# Editing a nanobody against a Microbacterium PqqD family protein

Target, possibly one domain of the protein: MSIGVAPSVGVEIADDAVYAAALPDGPIIVLRDSAQLIWQEAVGRERDQAIAAIAGLTGEAEGAISGPFHAFVDELVALGLLRED

Starting nanobody (VHH): QVQLVESGGGLVQAGGSLRLSCAASGRTSSIDAMGWFRQAPGKEREFVAAISWSDGSTYYADSVKGRFTISRDNAKNTVYLQMNSLKPEDTAVYYCAAAVIIPSGRYPIIIEYWGQGTQVTVSS

Computed backbone of the complex, before any changes:
């Protein structure tokens, strides 16, 4: 399954953060640093592909990335900001 | 799914008091901390105060210590900022923020939620 932005979510990607909101009434969500990197590498990819890409960019082992990665994506799916198809 | 609703801003004379409220609703069980930031015209947004959701520990910027008190009502998922001895320098838009923190070995992953802000104006 590929990770995507959920329906009715507005996203703006800036140099230092990702800003997202579930429209019309959701709060503004801000993702910086590690959270920004994970969002940007995850959208449009399968989880395993995203984990591999992040490992390549950061030099961290995939085993160190996978747990936090899954927790992050699970949280954003539960919040209605991401979905998997 | 998490919503933050701010209230309590307004106009007050120097030396006066205001109490800001921020109610969190929706999927609030994952919130690890809530707090307040402020932004005056032409200045960067600055930290004001925060409270840990787990143990109630409080944190304050030096500029507000002794004058502002942050507190929470866990039953209502609401955080309050009691602002006393207000100064014109406290004039700003005050933003409620909430954080979900995902532990990571090297760098924690932080999801920040921001309210729309409430204006506080302190006249001299």
């Amino acid at each position: 399954m590929s990770i995507g932005v959920a329906p009715s979510v507005g996203v703006e990607i800036a140099d230092d953060a990702v800003y997202a909101a579930a429209l019309p009434d959701g709060p503004i969500i801000v993702l910086r640093d590690s959270a920004q990197l994970i969002w940007q590498e995850a959208v449009g990819r399968e989880r395993d592909q995203a984990i591999a890409a992040i490992a390549g960019l950061t030099g961290e082992a995939e085993g160190a990335i996978s747990g936090p990665f899954h927790a992050f994506v699970d949280e954003l799916v539960a919040l209605g900001l991401l979905r998997e198809d | 799914q998490v919503q933050l609703v701010e209230s309590g801003g307004g106009l007050v004379q120097a030396g006066g008091s205001l109490r800001l409220s921020c109610a969190a609703s929706g999927r609030t069980s994952s919130i690890d901390a809530m707090g307040w930031f402020r932004q005056a015209p032409g200045k960067e947004r600055e930290f004001v105060a925060a409270i840990s959701w787990s143990d109630g520990s409080t944190y304050y910027a030096d500029s507000v210590k002794g004058r502002f008190t942050i507190s929470r009502d866990n039953a209502k998922n609401t955080v309050y900022l009691q602002m006393n001895s207000l100064k014109p320098e406290d004039t700003a838009v005050y933003y409620c923020a909430a954080a979900v923190i995902i532990p990571s070995g090297r760098y924690p992953i932080i999801i920040e939620y921001w309210g729309q802000g409430t204006q506080v104006t302190v006249s001299s």

The site combines target strand residues I28 to R32 with a helical surface that includes A35, I38, P68, F72, E75 and L79. The nanobody covers it mainly with CDR3. Numbering runs sequentially along each chain, without an antibody scheme.

Every structure and binding effect described here is computed, not measured. All edits are to the binder, and each candidate is compared with its parent, the best design so far.

## S30->H/I102->M

What happens with S30->H in CDR1 and I102->M in CDR3? The pair is predicted to be deleterious. In the parent, S30 grazes target E75, and I102 rests on target A71 and F72. The candidate has no reliable pose, so the cause could be either the bulkier histidine or the more flexible methionine.

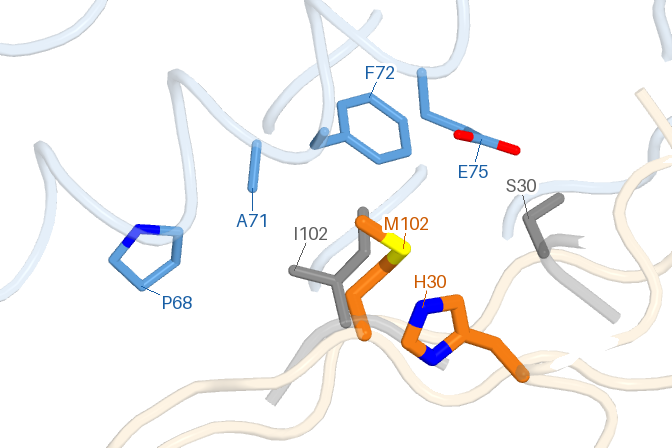
S30->H/I102->M near target P68, A71, F72 and E75, with old side chains gray, new ones orange and target residues blue. Each close-up shows one of several predicted models, with close polar atoms joined by dashes; the text counts only contacts that most of the models share.

## S30->A/E112->S

How does S30->A/E112->S fare? It is expected to reduce affinity sharply, and its placement is uncertain. Binder E112 pairs its backbone with target V30 and forms a salt bridge with target R32. Serine lacks the charge and reach for that bridge, a plausible cause, although position 30 also loses its hydroxyl.

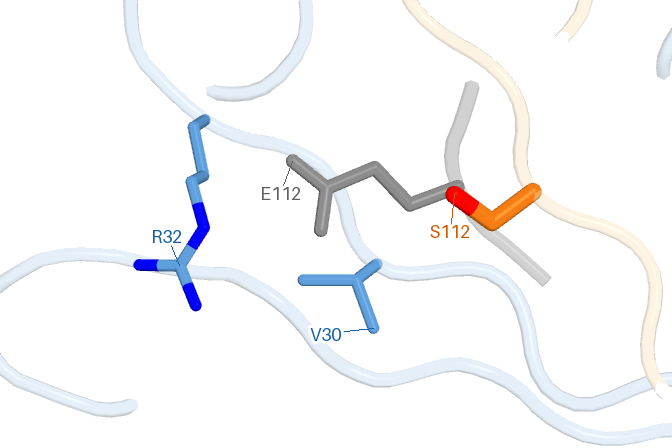
E112->S beside target V30 and R32.

## Y107->L/E112->T

And Y107->L/E112->T, both in CDR3? This candidate is far inferior by the score, with no dependable pose. Y107 only brushes target S34. Threonine suits a strand but cannot replace the charge of E112, so the shared loss of glutamate suggests that pairing with target R32 matters.

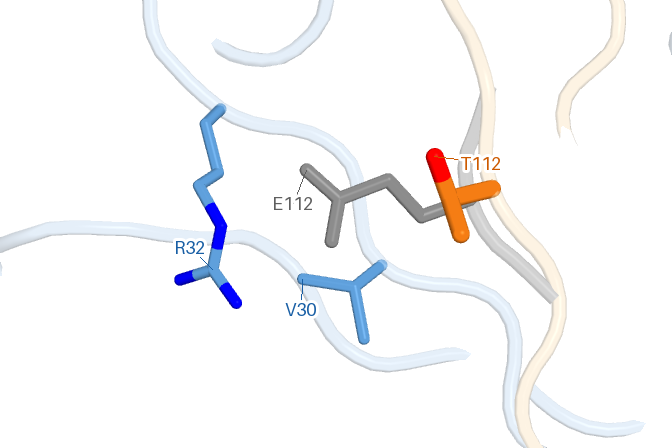
E112->T overlaid on the parent's pose, with target V30 and R32.

## Y107->D/Y113->F

What does Y107->D/Y113->F do? It is predicted to be strongly beneficial and becomes the parent. D107 stays at the margin near target S34, while F113 keeps the tyrosine's contacts with target I29 and L79. Binder R27 replaces Q1 against target L79, and binder R106 loses its salt bridge to target E60.

Shedding a hydroxyl may suit this greasy patch, but the contacts do not explain so large a gain, and neither edit is tested alone.

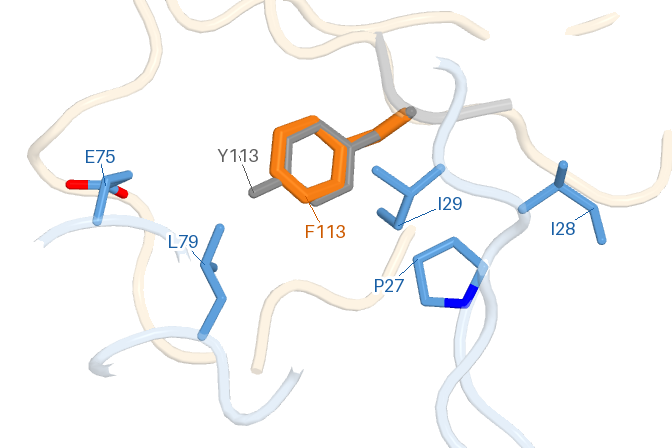
Y113->F among target P27, I28, I29, E75 and L79.

## I102->V/I110->A

What follows from trimming CDR3 with I102->V/I110->A? Affinity is expected to fall substantially. V102 retains target A71 and F72 and adds E75, while position 110 remains peripheral. However, binder I109 loses contact with target I38 and P68, suggesting that smaller neighbors leave it less well seated.

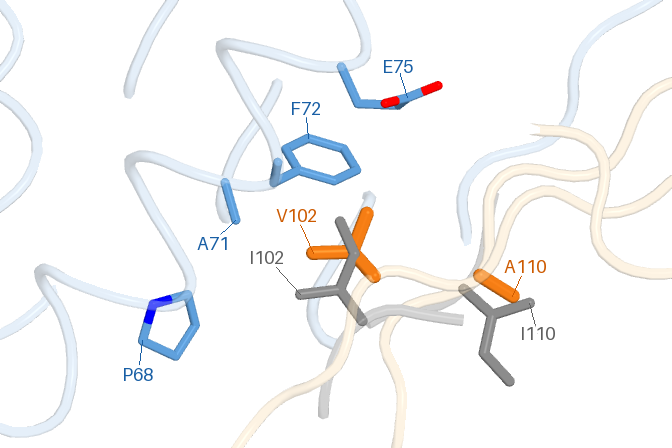
I102->V/I110->A with target P68, A71, F72 and E75.

## I102->V/I110->L

How does I102->V/I110->L compare with the parent? It is inferior by the score. Both positions keep their contacts, but binder I109 slips off target I38. The penalty is milder than with alanine at 110, so bulk there may support the loop despite hardly meeting the target.

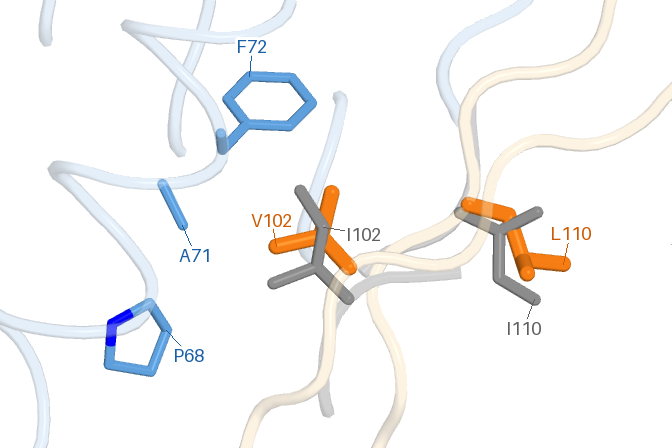
I102->V/I110->L with target P68, A71 and F72.

## D107->G/F113->D

What is the effect of D107->G/F113->D? It is predicted to be severely deleterious, and no pose is trustworthy. Aspartate would put a charge where F113 covers the hydrophobic target residues I29 and L79, probably at a high cost in lost hydration. Glycine may also loosen the loop.

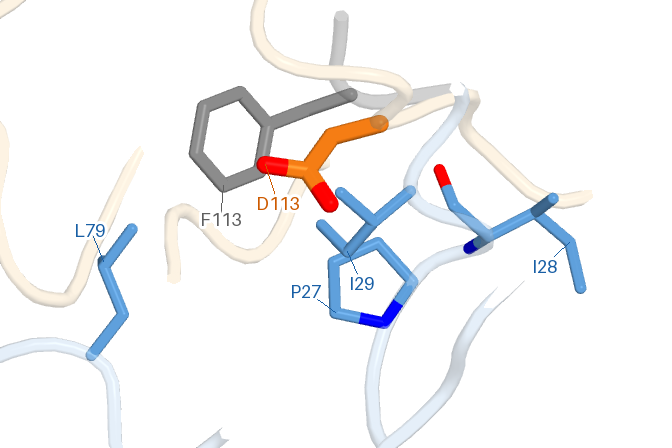
F113->D overlaid on the parent's pose, with target P27, I28, I29 and L79.

## I109->R/I111->V

Where does I109->R/I111->V rank? Far below the parent by the score, with an unresolved binding mode. I109 lies against target A35, I38, P68 and F72, and I111 against target L31, F72, E75 and L76. Arginine would bring charge into this largely nonpolar surface, and valine would fill less of it. Either could be responsible.

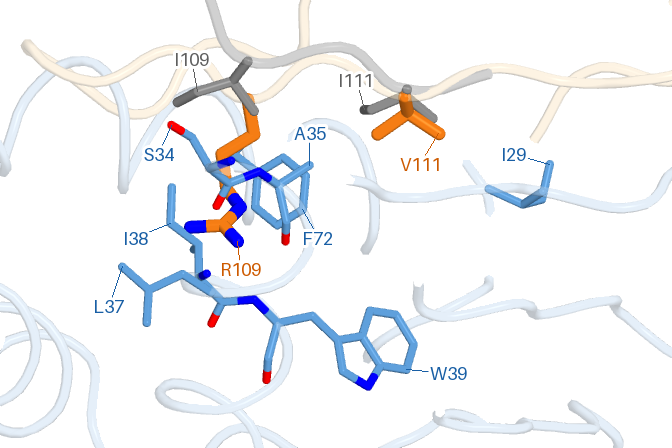
I109->R/I111->V overlaid on the parent's pose, with target residues including A35, I38 and F72.

## I111->A/F113->L

What about I111->A/F113->L? A large drop in affinity is expected, and the candidate cannot be placed reliably. Alanine would vacate much of the space between target L31, F72 and L76, while leucine offers target I29 and L79 a smaller but still hydrophobic partner. The cavity seems the likelier problem.

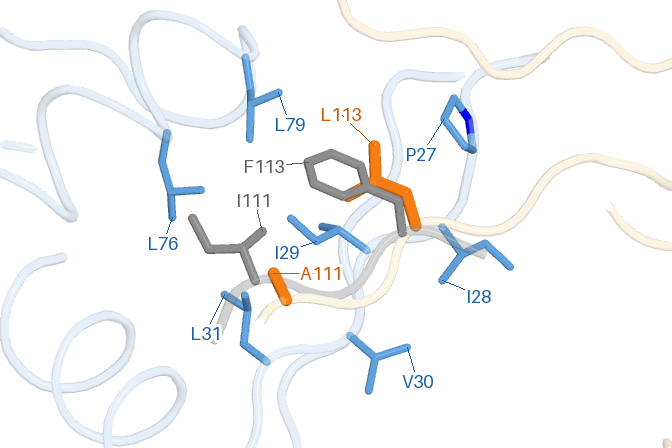
I111->A/F113->L with target residues including I29, L31, L76 and L79.

## I110->L/I111->L

How do the isomer swaps I110->L/I111->L turn out? They are predicted to be highly deleterious. L111 keeps target F72 and L76 but loses L31 and E75, and L110 no longer skims target L31. Binder E112 stops packing against target R32, and binder R27 leaves target L79. Since size is unchanged, shape probably matters: isoleucine branches nearer the backbone and favors an extended strand.

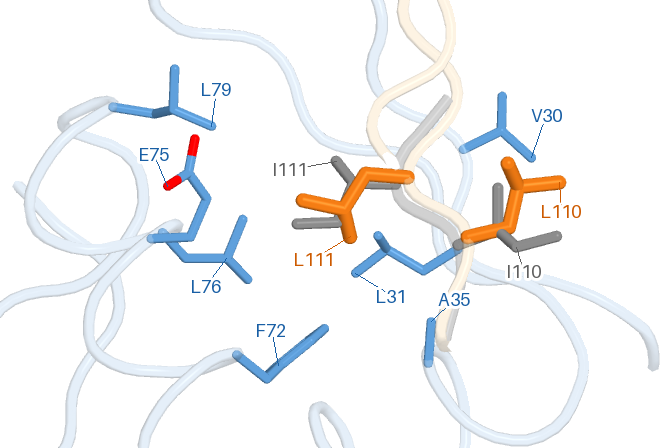
I110->L/I111->L with target residues including L31, F72, E75 and L76.

## D107->S/I110->P

What comes of D107->S/I110->P? The score marks it as much inferior, and its pose is doubtful. Both original side chains lie at the fringe, D107 near target S34 and I110 near target V30, L31 and A35. Proline, however, constrains the backbone and lacks an amide hydrogen, so it may distort the segment carrying binder I109 and I111.

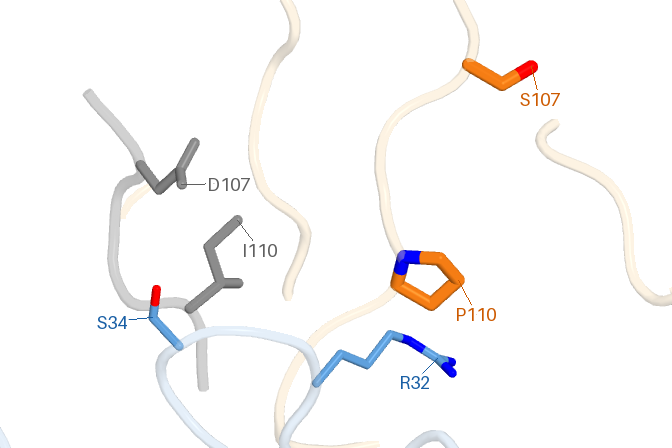
D107->S/I110->P overlaid on the parent's pose, with target R32 and S34.

## V100->I/I102->M

What does enlarging or lengthening side chains with V100->I/I102->M do? It is predicted to be neutral, and the parent stays. Position 100 still meets target E75, while M102 keeps target A71 and F72 and reaches E75. Methionine appears tolerable here, which casts suspicion on histidine in S30->H/I102->M, though the backgrounds differ.

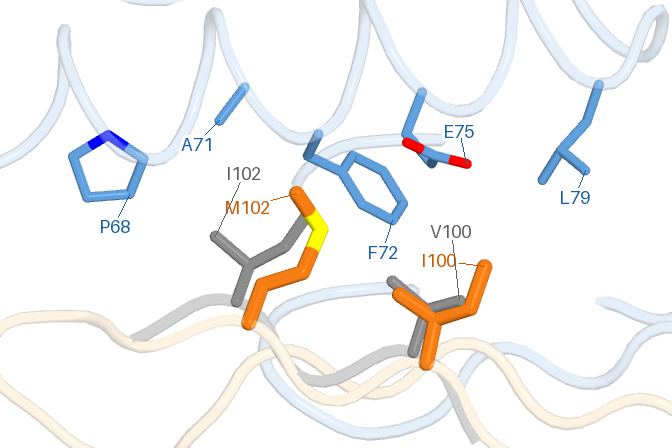
V100->I/I102->M with target P68, A71, F72, E75 and L79.

## I111->S/F113->R

How is I111->S/F113->R received? It is expected to reduce affinity greatly and yields no convincing pose. A small polar residue replaces the isoleucine against target L31, F72 and L76, and a charged one replaces the ring against target I29. Both changes probably sacrifice hydrophobic burial.

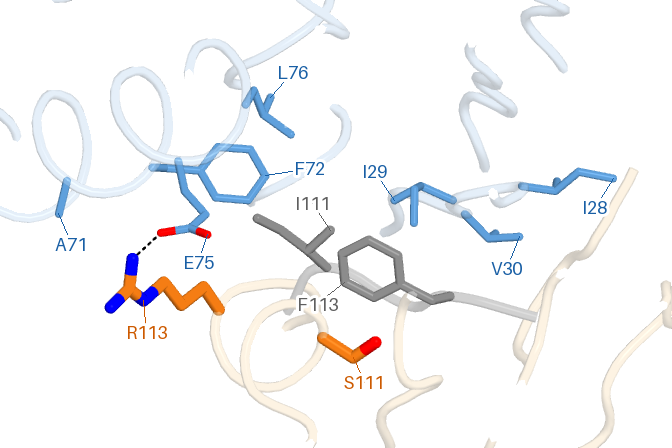
I111->S/F113->R with target residues including I29, F72 and L76.

## I102->V/F113->Y

What results from I102->V/F113->Y? The combination is predicted to be strongly deleterious. Both residues keep their partners, and binder Q1 regains target L79, so the contacts offer little explanation. The result fits a cost for restoring the hydroxyl at 113, but valine at 102 also appears only in inferior candidates.

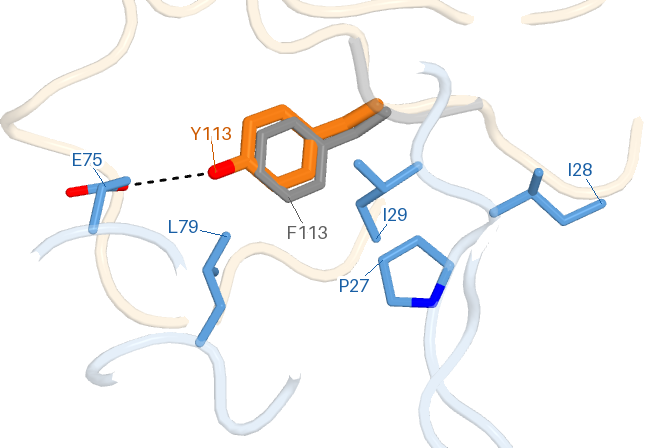
F113->Y among target P27, I28, I29, E75 and L79.

## P103->A/E112->R

How does P103->A/E112->R perform? It is far inferior by the score, with no credible placement. Arginine at 112 would face target R32, exchanging attraction for likely repulsion. P103 only grazes target P68, but losing its rigidity could contribute.

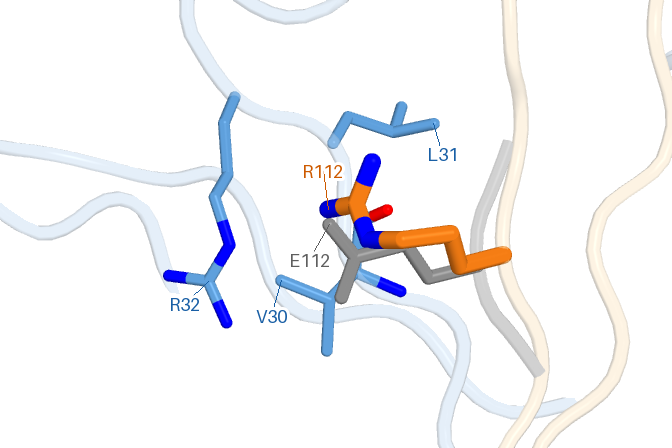
E112->R overlaid on the parent's pose, with target V30, L31 and R32.

## R27->S/F113->L

What happens with R27->S in CDR1 and F113->L in CDR3? The pair is expected to enhance affinity and is carried forward. Binder S27 gives up the arginine's salt bridge to target E75 and its packing on A78 and L79, and instead hydrogen-bonds to the backbone of target A78. L113 keeps target I29 and trades L79 for P27, which binder V2 now also touches.

Smaller side chains may let the nanobody settle closer to the target's P27 loop, though the credit cannot be divided. Leucine's acceptance here also points to alanine as the problem in I111->A/F113->L.

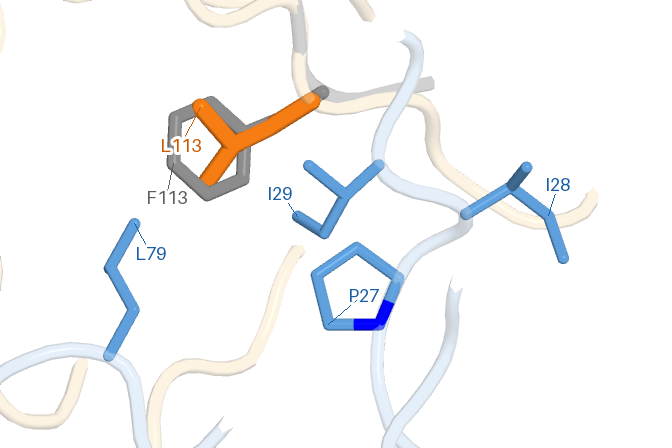
F113->L among target P27, I28, I29 and L79.

## The resulting design

The best design carries R27->S/Y107->D/Y113->L. It is far superior to the start by the score, and its interface is predicted with confidence.

Final sequence: QVQLVESGGGLVQAGGSLRLSCAASGSTSSIDAMGWFRQAPGKEREFVAAISWSDGSTYYADSVKGRFTISRDNAKNTVYLQMNSLKPEDTAVYYCAAAVIIPSGRDPIIIELWGQGTQVTVSS

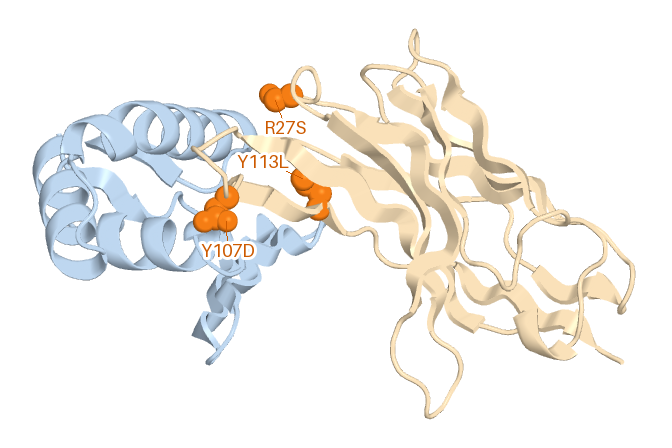
The final complex, with the target pale blue, the binder pale orange and side chains that differ from the start as orange spheres.

## What this target wants

The predictions favor a CDR3 that pairs with the target's strand while laying hydrophobic side chains against its helices. Binder E112 and framework W114 make backbone hydrogen bonds to target V30 and I28, and glutamate at 112 complements target R32. Isoleucines at binder positions 109 and 111 cover the surface around target F72.

Binder position 113 appears to prefer leucine or phenylalanine against target I29. Position 102 accommodates isoleucine or, alongside I100, methionine over target A71 and F72. At the rim, binder S27 and S30 hydrogen-bond to target A78 and E75, and the salt bridges from binder positions 27 and 106 seem dispensable.

Because the edits come in pairs, individual warnings remain inferences. The predictions argue against charge at binder positions 109 or 113, shrinking or reshaping I111, valine at 102, alanine or proline at 110, and removing or reversing the negative charge at 112.